# Fitting a minibinder to an acidic, partly nonpolar face of a CdiI domain

A protein surface that mixes carboxylates with hydrocarbon poses a chemical problem: a binder has to cover the nonpolar groups without leaving nearby charges cut off from both water and a partner. The target here, a CdiI immunity protein domain-containing protein from Chloroflexota, offered such a surface, mostly helical and rich in acids, with some basic residues as well.

Target sequence: MDATLTKIQNLERIYIGGFGDDFMDRALDKLMAQQRSEDEISLRVLQADLAELEQRYGIRSDEFAQRYRQGGVGDAADFVEWNALYRMYTKVQNRLSLLQG

Starting minibinder, 94 residues: SKKKVSKEEFKKAVKKLKKLVKKAKASGDDDEPMTEEEKELLKIIAKYVKSGKGSDSEVKELIKELAELLASGDVKKHKRRRRILWFLKSLLDQ

Computed backbone of the complex, before any changes:
Amino acid sequence: MDATLTKIQNLERIYIGGFGDDFMDRALDKLMAQQRSEDEISLRVLQADLAELEQRYGIRSDEFAQRYRQGGVGDAADFVEWNALYRMYTKVQNRLSLLQG
Amino acid sequence: SKKKVSKEEFKKAVKKLKKLVKKAKASGDDDEPMTEEEKELLKIIAKYVKSGKGSDSEVKELIKELAELLASGDVKKHKRRRRILWFLKSLLDQ
Repeated sequence: MDATLTKIQNLERIYIGGFGDDFMDRALDKLMAQQRSEDEISLRVLQADLAELEQRYGIRSDEFAQRYRQGGVGDAADFVEWNALYRMYTKVQNRLSLLQG
Repeated sequence: SKKKVSKEEFKKAVKKLKKLVKKAKASGDDDEPMTEEEKELLKIIAKYVKSGKGSDSEVKELIKELAELLASGDVKKHKRRRRILWFLKSLLDQ
């Protein structure tokens, strides 16, 4: 993690120093576009998986997650999985918003 | 009120889940649901991570190794494997 953050900081210094170029611009654009495309696919898959659990148990995932966090639903294996899927859904959704902004 | 998961129990759960994942990859089980055994093993793993052991580098490496085993190939097309993978990724995010 620290090594990757260092690389990002070095890229920032390169651009501030005036050494950025069209090759670097296109490489960064391609990386961001690829990550955006993958997160869009992941979001659709996660949404479908969450919908299955919502239909099975008759509540929305955001409401389930609130109850789970408060300890109100217990720790059955399905619920542990549901919470994990919802956490990944929110993470992917947040990352996608950063990639679009 | 339940007893905490020991490191020994965690390692056994990871090892057993790793065997099940290898078997599932070899069988080509498209759209099969996650088994009750797999769900219970994941629950044991999650309980250990939530007890504050998730920052342990050995724990992280064991979970990463299992996740990498699942991520080979087109994992998103395989409901069982992607559900396990998403679960493991959520534990690494804690």

All structures and binding outcomes described here were computed rather than measured. Each step mutated the reference, meaning the best design so far, and its mutations were carried forward only if the result became the new reference.

## Step 1: F87Y/Q94V

Phe87, in the binder's fourth helix, lay against target Val80, Glu81 and Ala84, while the binder's terminal Gln94 grazed target Arg87. F87Y/Q94V weakened predicted binding, so the starting design remained the reference.

Tyr87 kept the same neighbours, Val94 found no lasting partner, and binder Lys43 lost its salt bridge to target Asp75. The added hydroxyl may have been costly to bury, though the valine could also have contributed.

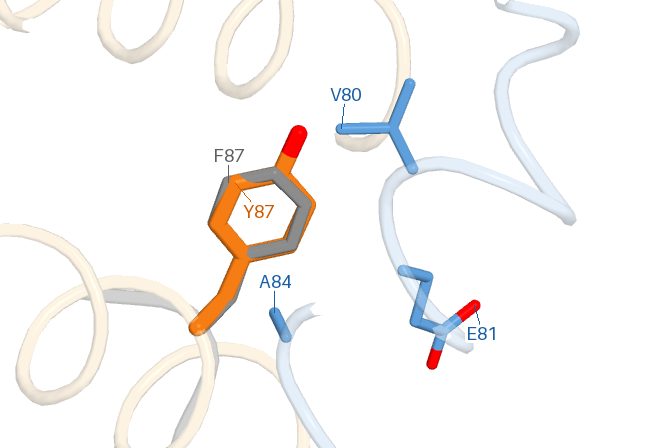
F87Y beside target Val80, Glu81 and Ala84, with the old side chain gray, the new one orange and target residues blue. Dashes in these pictures mark polar contacts in a single prediction; the text counts only contacts that most of the models share.

## Step 2: W86F/S90D

In the same binder helix, Trp86 covered target Ser42, Leu46, Leu85 and Met88, and Ser90 touched target Ala84 and Met88. Predicted binding after W86F/S90D was better than that of the reference, and this design took its place.

Phe86 retained the tryptophan's partners and added target Val45. Asp90 retained the serine's and formed a salt bridge with target Arg87. The smaller ring plausibly fitted the nonpolar patch more neatly while the acid answered a neighbouring positive charge, but neither mutation was tested alone.

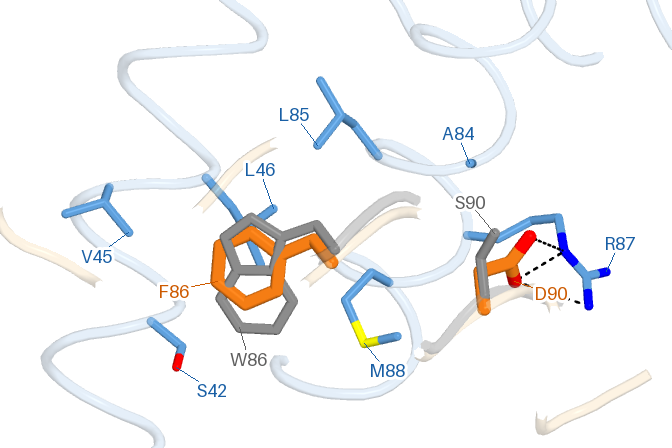
W86F/S90D among target Ser42, Val45, Leu46, Ala84, Leu85, Arg87 and Met88.

## Step 3: V21I/S51A

Binder Val21 and Ser51, in the first and second helices, had no persistent contact with the target. Introducing V21I/S51A gave essentially no shift in predicted binding, and the pair was not kept.

Neither new residue reached the target, although binder Met34 settled against target Glu81. These conservative changes were probably too remote to matter.

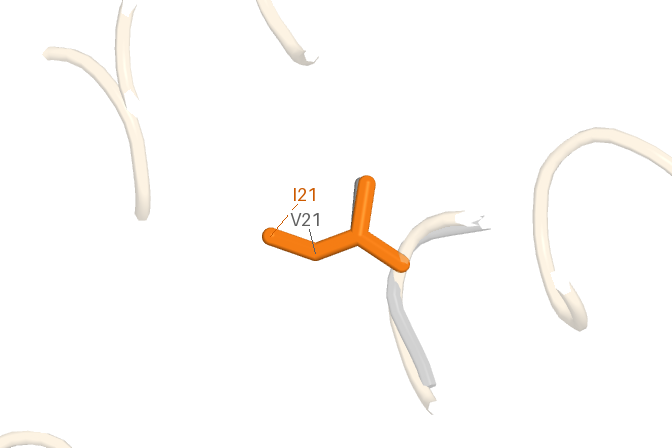
V21I, with no target residue near enough to be drawn.

## Step 4: R83S/F86V

Arg83, in the binder's fourth helix, lay along target Asp49 and paired with target Glu52 and Glu81. Binder Phe86 covered the nonpolar patch. Against the reference, R83S/F86V was predicted to be far weaker.

The binder could not be placed with confidence, leaving no contacts to interpret. Losing a positive charge and an aromatic ring together probably removed too much of the interface's centre.

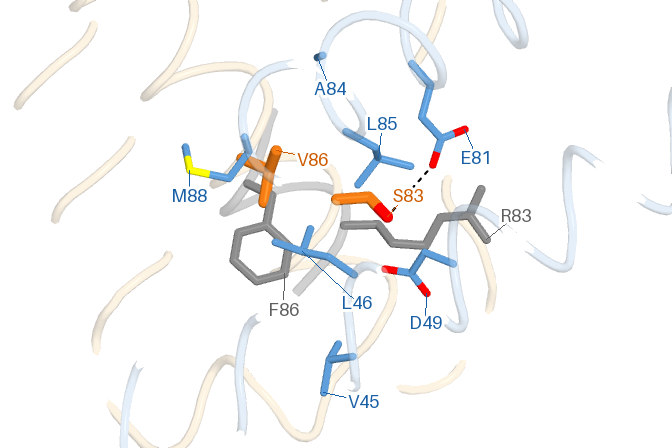
R83S/F86V with target residues including Val45, Leu46, Asp49, Glu81 and Met88.

## Step 5: K50Y/R82K

Binder Lys50, in the second helix, hydrogen-bonded to target Tyr68. Binder Arg82, in the fourth, rested on target Val45 and formed a salt bridge with target Asp49. With K50Y/R82K, the complex was expected to be much less stable.

No reliable arrangement emerged. Lysine preserves charge but lacks arginine's flat guanidinium group, which may have mattered beside Asp49. The bulky tyrosine could equally have been responsible.

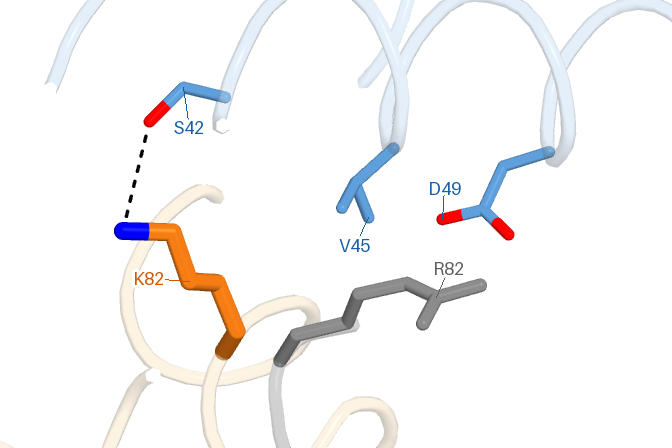
R82K near target Ser42, Val45 and Asp49.

## Step 6: R82L/R83K

Between them, the binder's adjacent Arg82 and Arg83 engaged target Val45 and the acids Asp49, Glu52 and Glu81. R82L/R83K greatly weakened modelled binding.

The binder's position became uncertain. Leucine could in principle have covered the target's valine, but it could not pair with an acid, and lysine offers fewer hydrogen bonds than arginine. The acidic cluster was probably left poorly matched.

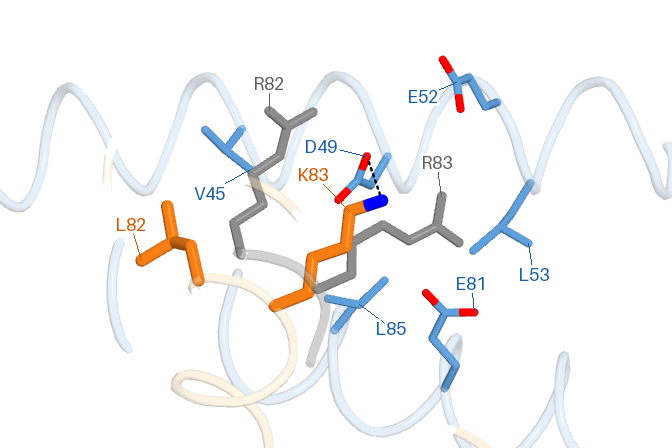
R82L/R83K with target Val45, Asp49, Glu52, Leu53, Glu81 and Leu85.

## Step 7: K43Q/K79R

From the second helix, binder Lys43 engaged both the backbone and the carboxylate of target Asp75 and lay against target Ala77 and Val80. Binder Lys79, in the fourth helix, paired with target Glu52. Computed binding after K43Q/K79R was far worse than that of the reference.

Arg79 preserved its pairing. Gln43 kept the backbone hydrogen bond and the Ala77 contact, but lost the salt bridge and the remaining packing. That made the neutral glutamine the likelier cause.

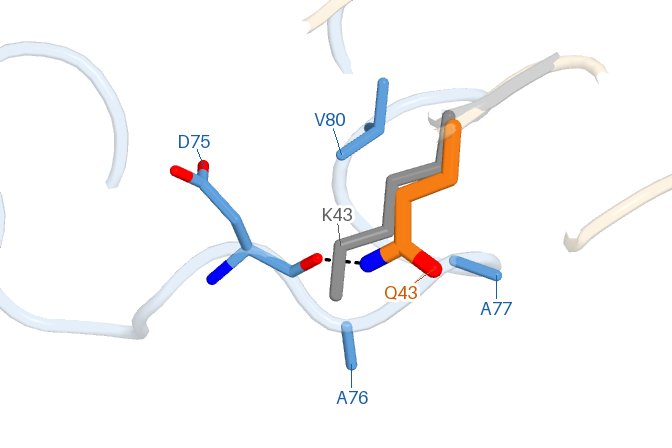
K43Q beside target Asp75, Ala76, Ala77 and Val80.

## Step 8: F86Y/D90A

Binder Phe86 spanned the nonpolar patch, and binder Asp90 touched target Ala84 and Met88 while pairing with target Arg87. Introducing F86Y/D90A brought a steep decline in predicted binding.

Tyr86 no longer reached target Ser42 or Val45, and Ala90 touched only Ala84. Binder Arg83 gained a salt bridge to target Asp49, while binder Lys43 lost its own to target Asp75. A hydroxyl among hydrocarbons and a missing carboxylate could each have hurt.

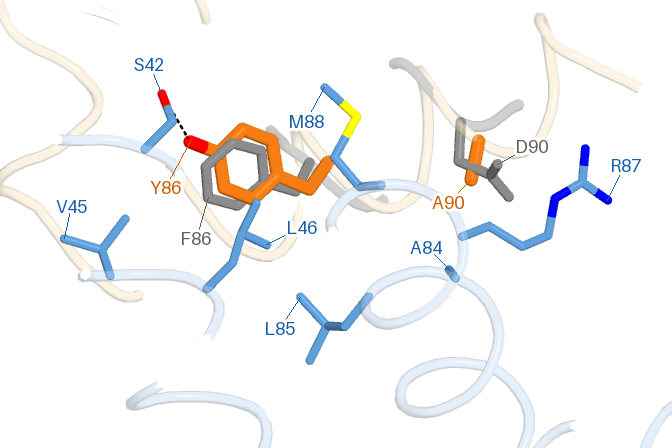
F86Y/D90A with target residues including Ser42, Val45, Ala84, Arg87 and Met88.

## Step 9: M34I/D90A

Met34, in a binder loop, only brushed target Glu81, whereas binder Asp90 held target Arg87 in a salt bridge. Compared with the reference, M34I/D90A was modelled as much weaker.

Ile34 stayed marginal, and Ala90 touched target Ala84 and Met88 but not Arg87. Binder Asp93 picked up that arginine, and binder Lys50 lost its hydrogen bond to target Tyr68. Together with step 8, this suggested that Asp90 mattered, although an effect of isoleucine on the loop remained possible.

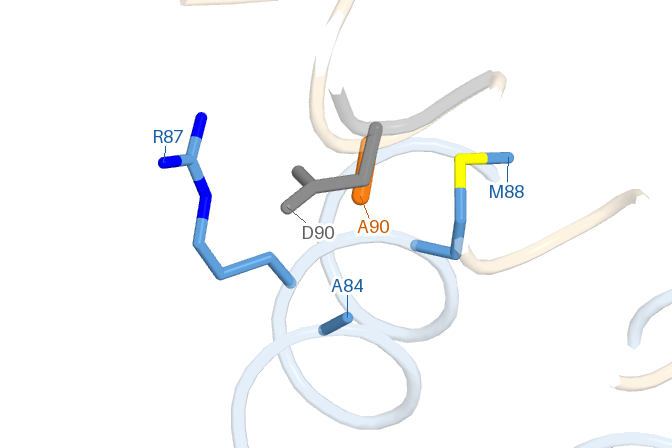
D90A near target Ala84, Arg87 and Met88.

## Step 10: R83K/F86V

Binder Arg83 bridged target Glu52 and Glu81, and binder Phe86 contacted target Ser42, Val45, Leu46, Leu85 and Met88. Once the binder acquired R83K/F86V, the complex was predicted to be far less stable.

Lys83 reproduced the arginine's contacts, but Val86 reached only Leu85 and Met88. Among other shifts, binder Lys43 lost its salt bridge and binder Asp90 gained one to target Lys91. The simplest reading was that valine was too small to cover the patch.

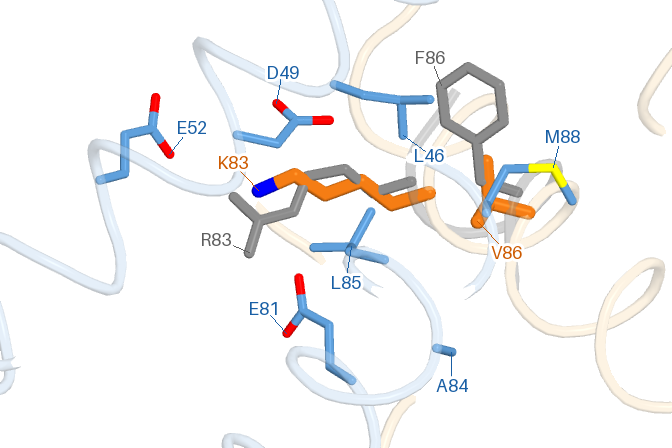
R83K/F86V with target residues including Asp49, Glu52, Glu81, Leu85 and Met88.

## Step 11: S1A/Q94D

At the binder's two ends, Ser1 had no regular partner and Gln94 lay just within reach of target Arg87. S1A/Q94D weakened computed binding.

Ala1 remained uninvolved, while Asp94 formed a salt bridge with Arg87. Other contacts appeared too, although binder Lys50 lost its bond to target Tyr68. The contacts did not readily explain the decline. In general, an exposed ion pair at a mobile chain end may be worth little.

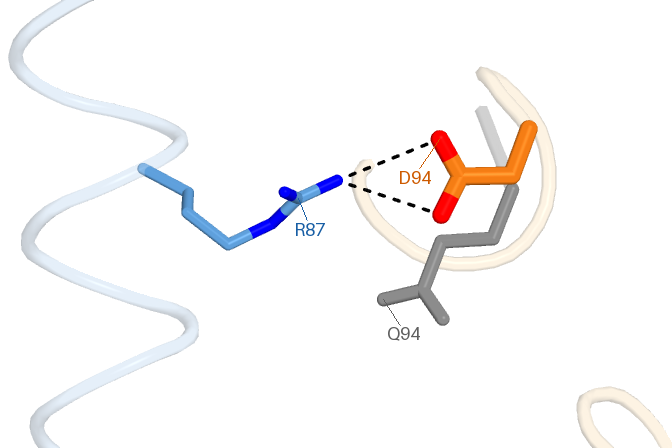
Q94D beside target Arg87.

## Step 12: K76L/F86E

Lys76, in a binder loop, hydrogen-bonded to target Ser42 and the backbone of target Glu38, and leaned on target Ile41. Binder Phe86 occupied the nonpolar patch. Predicted binding after K76L/F86E fell far below that of the reference.

The binder shifted on the target. Leu76 kept only Ile41, and Glu86 scarcely met target Leu46 and Met88. A carboxylate is expensive to bury against hydrocarbon, and leucine's side chain cannot hydrogen-bond, so both mutations probably contributed.

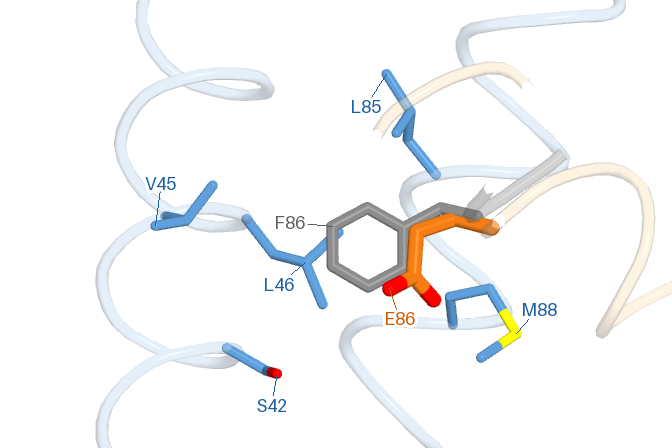
F86E among target Ser42, Val45, Leu46, Leu85 and Met88.

## Step 13: F86Y/D90E

This step added a hydroxyl to binder Phe86, on the nonpolar patch, and lengthened binder Asp90, the partner of target Arg87. Introducing F86Y/D90E produced a large drop in expected binding.

Glu90 paired with both target Arg87 and Lys91, but Tyr86 held only target Leu46 and Met88. Because the charge pairing survived, suspicion fell on the tyrosine's reduced packing, though the longer acid may also have disturbed the fit.

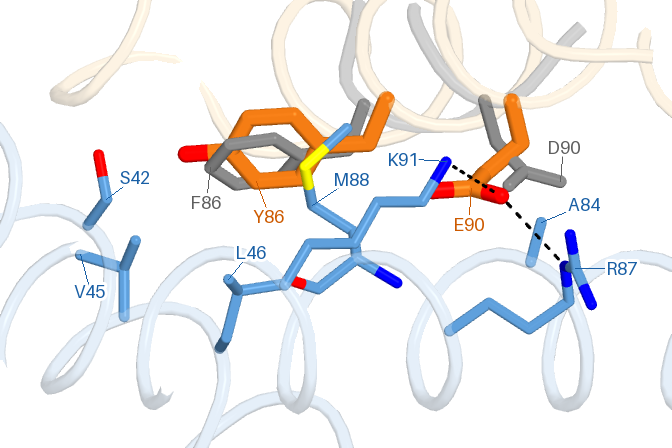
F86Y/D90E with target residues including Leu46, Arg87, Met88 and Lys91.

## Step 14: K39R/R82P

Lys39, in the binder's second helix, paired with target Asp78 while lying near the like charge of target Arg56. Binder Arg82 engaged target Val45 and Asp49. Set against the reference, K39R/R82P was far weaker in the prediction.

No dependable placement was found. Proline lacks both arginine's charge and the backbone amide hydrogen that a helix uses, making it the more obvious suspect, but its effect was not isolated.

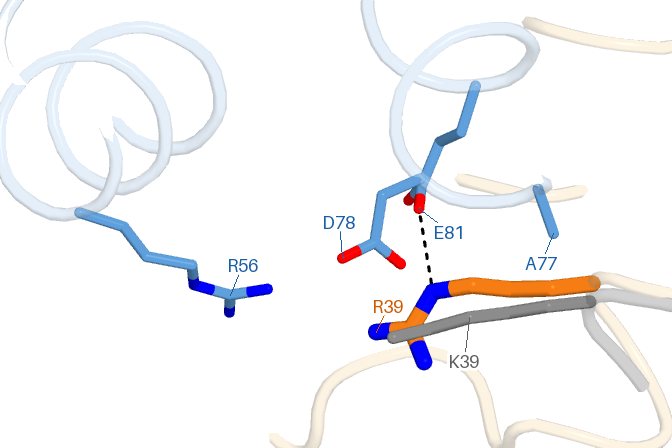
K39R near target Arg56, Ala77, Asp78 and Glu81.

## Step 15: K39N/K89I

Binder Lys39 formed a salt bridge with target Asp78, and binder Lys89, in the fourth helix, lay against target Met88. With K39N/K89I in place, the modelled complex was much less stable.

Its geometry was too uncertain to assign contacts. Removing two positive charges may have reduced attraction to this acidic target, and asparagine could not have replaced the ion pair.

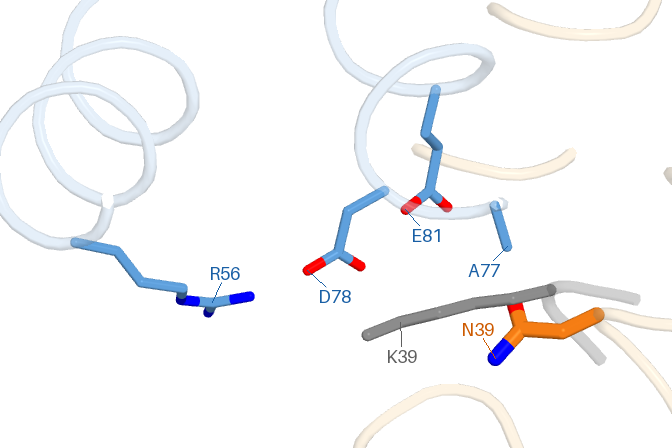
K39N near target Arg56, Ala77, Asp78 and Glu81.

## Step 16: R83L/F86Y

Binder Arg83 sat among target Asp49, Glu52 and Glu81, one helical turn from binder Phe86 on the nonpolar patch. R83L/F86Y sharply weakened predicted binding.

The binder had no well-defined position on the target. The pair presumably mismatched both surfaces, offering hydrocarbon to the acids and a hydroxyl to the nonpolar side chains.

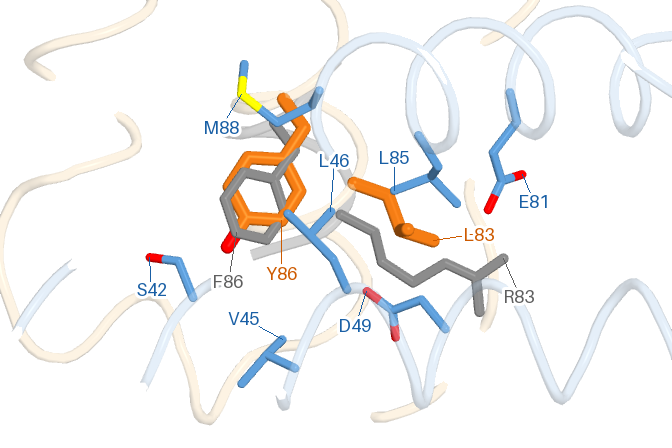
R83L/F86Y with target residues including Val45, Leu46, Asp49, Glu81 and Leu85.

## Step 17: M34P/S72G

Both positions lay in binder loops, where Met34 skimmed target Glu81 and Ser72 made no sustained contact. Computed binding after M34P/S72G was better than that of the reference, and this design became the new reference.

Pro34 still only skimmed Glu81, and Gly72 stayed off the target, but binder Asp90 gained a salt bridge to target Lys91. The mutated residues' own contacts did not explain the gain. Proline restricts a backbone and glycine permits unusual turns, so either might have helped position the helices.

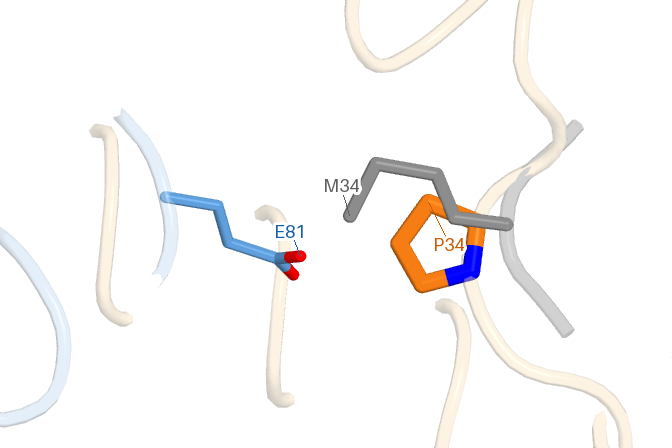
M34P beside target Glu81.

## Step 18: P33D/V75L

Binder Pro33 and Val75 were loop residues without consistent target partners. Introducing P33D/V75L into the new reference gave a decline in predicted binding, and the pair was dropped.

Asp33 paired with target Arg56 but also approached the like charge of target Glu52. Leu75 lightly touched target Ile41, Ser42 and Val45. The binder shifted, and its Lys76 lost its hydrogen bonds to target Glu38 and Ser42 and its packing against Ile41. The new contacts apparently did not repay those losses.

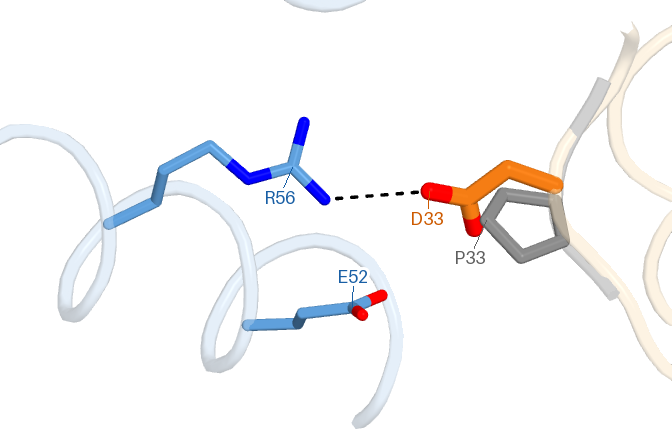
P33D near target Glu52 and Arg56.

## The design carrying M34P/S72G/W86F/S90D

The best design overall came from step 17 and retained the mutations of step 2. It was predicted to bind far better than the starting design, with a confidently modelled interface.

Final sequence: SKKKVSKEEFKKAVKKLKKLVKKAKASGDDDEPPTEEEKELLKIIAKYVKSGKGSDSEVKELIKELAELLAGGDVKKHKRRRRILFFLKDLLDQ

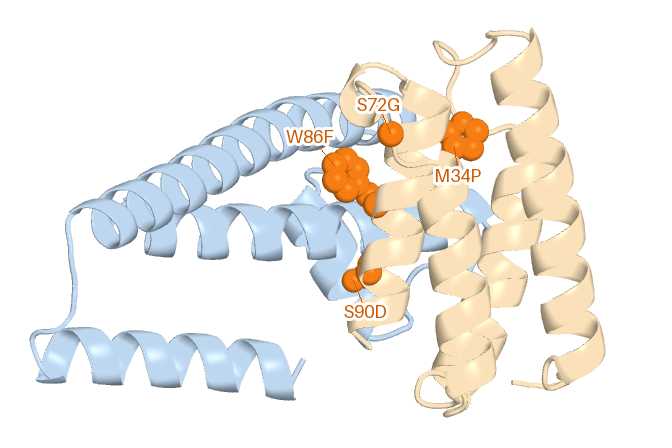
The whole final complex, with the target pale blue, the binder pale orange and the side chains changed by M34P/S72G/W86F/S90D as orange spheres.

## What this target wants from a binder

The predictions favored an interface built around the binder's fourth helix, with nonpolar rings at its centre. Binder Phe86 covered target Val45, Leu46, Leu85 and Met88, and binder Phe87 lay on target Val80, Glu81 and Ala84. Every design with valine, glutamate or tyrosine at position 86 fared much worse, and the one with tyrosine at 87 also lost ground.

Around that centre, they favored charges matched locally. Binder Lys79, Arg82 and Arg83 met the target's cluster of Asp49, Glu52 and Glu81, while binder Lys39, Lys43 and Lys76 met target Asp78, Asp75 and Glu38, respectively. Where the target turned basic, at Arg87 and Lys91, the preferred binder was acidic, with Asp90 supported by Asp93.

Because mutations always came in pairs, each single-position preference remained an inference. Within that limit, the predictions argued against removing these charges, assuming that lysine can replace arginine, or putting proline in the binding helix. They favored loop changes that left the established contacts intact over ones that added a salt bridge but displaced the binder.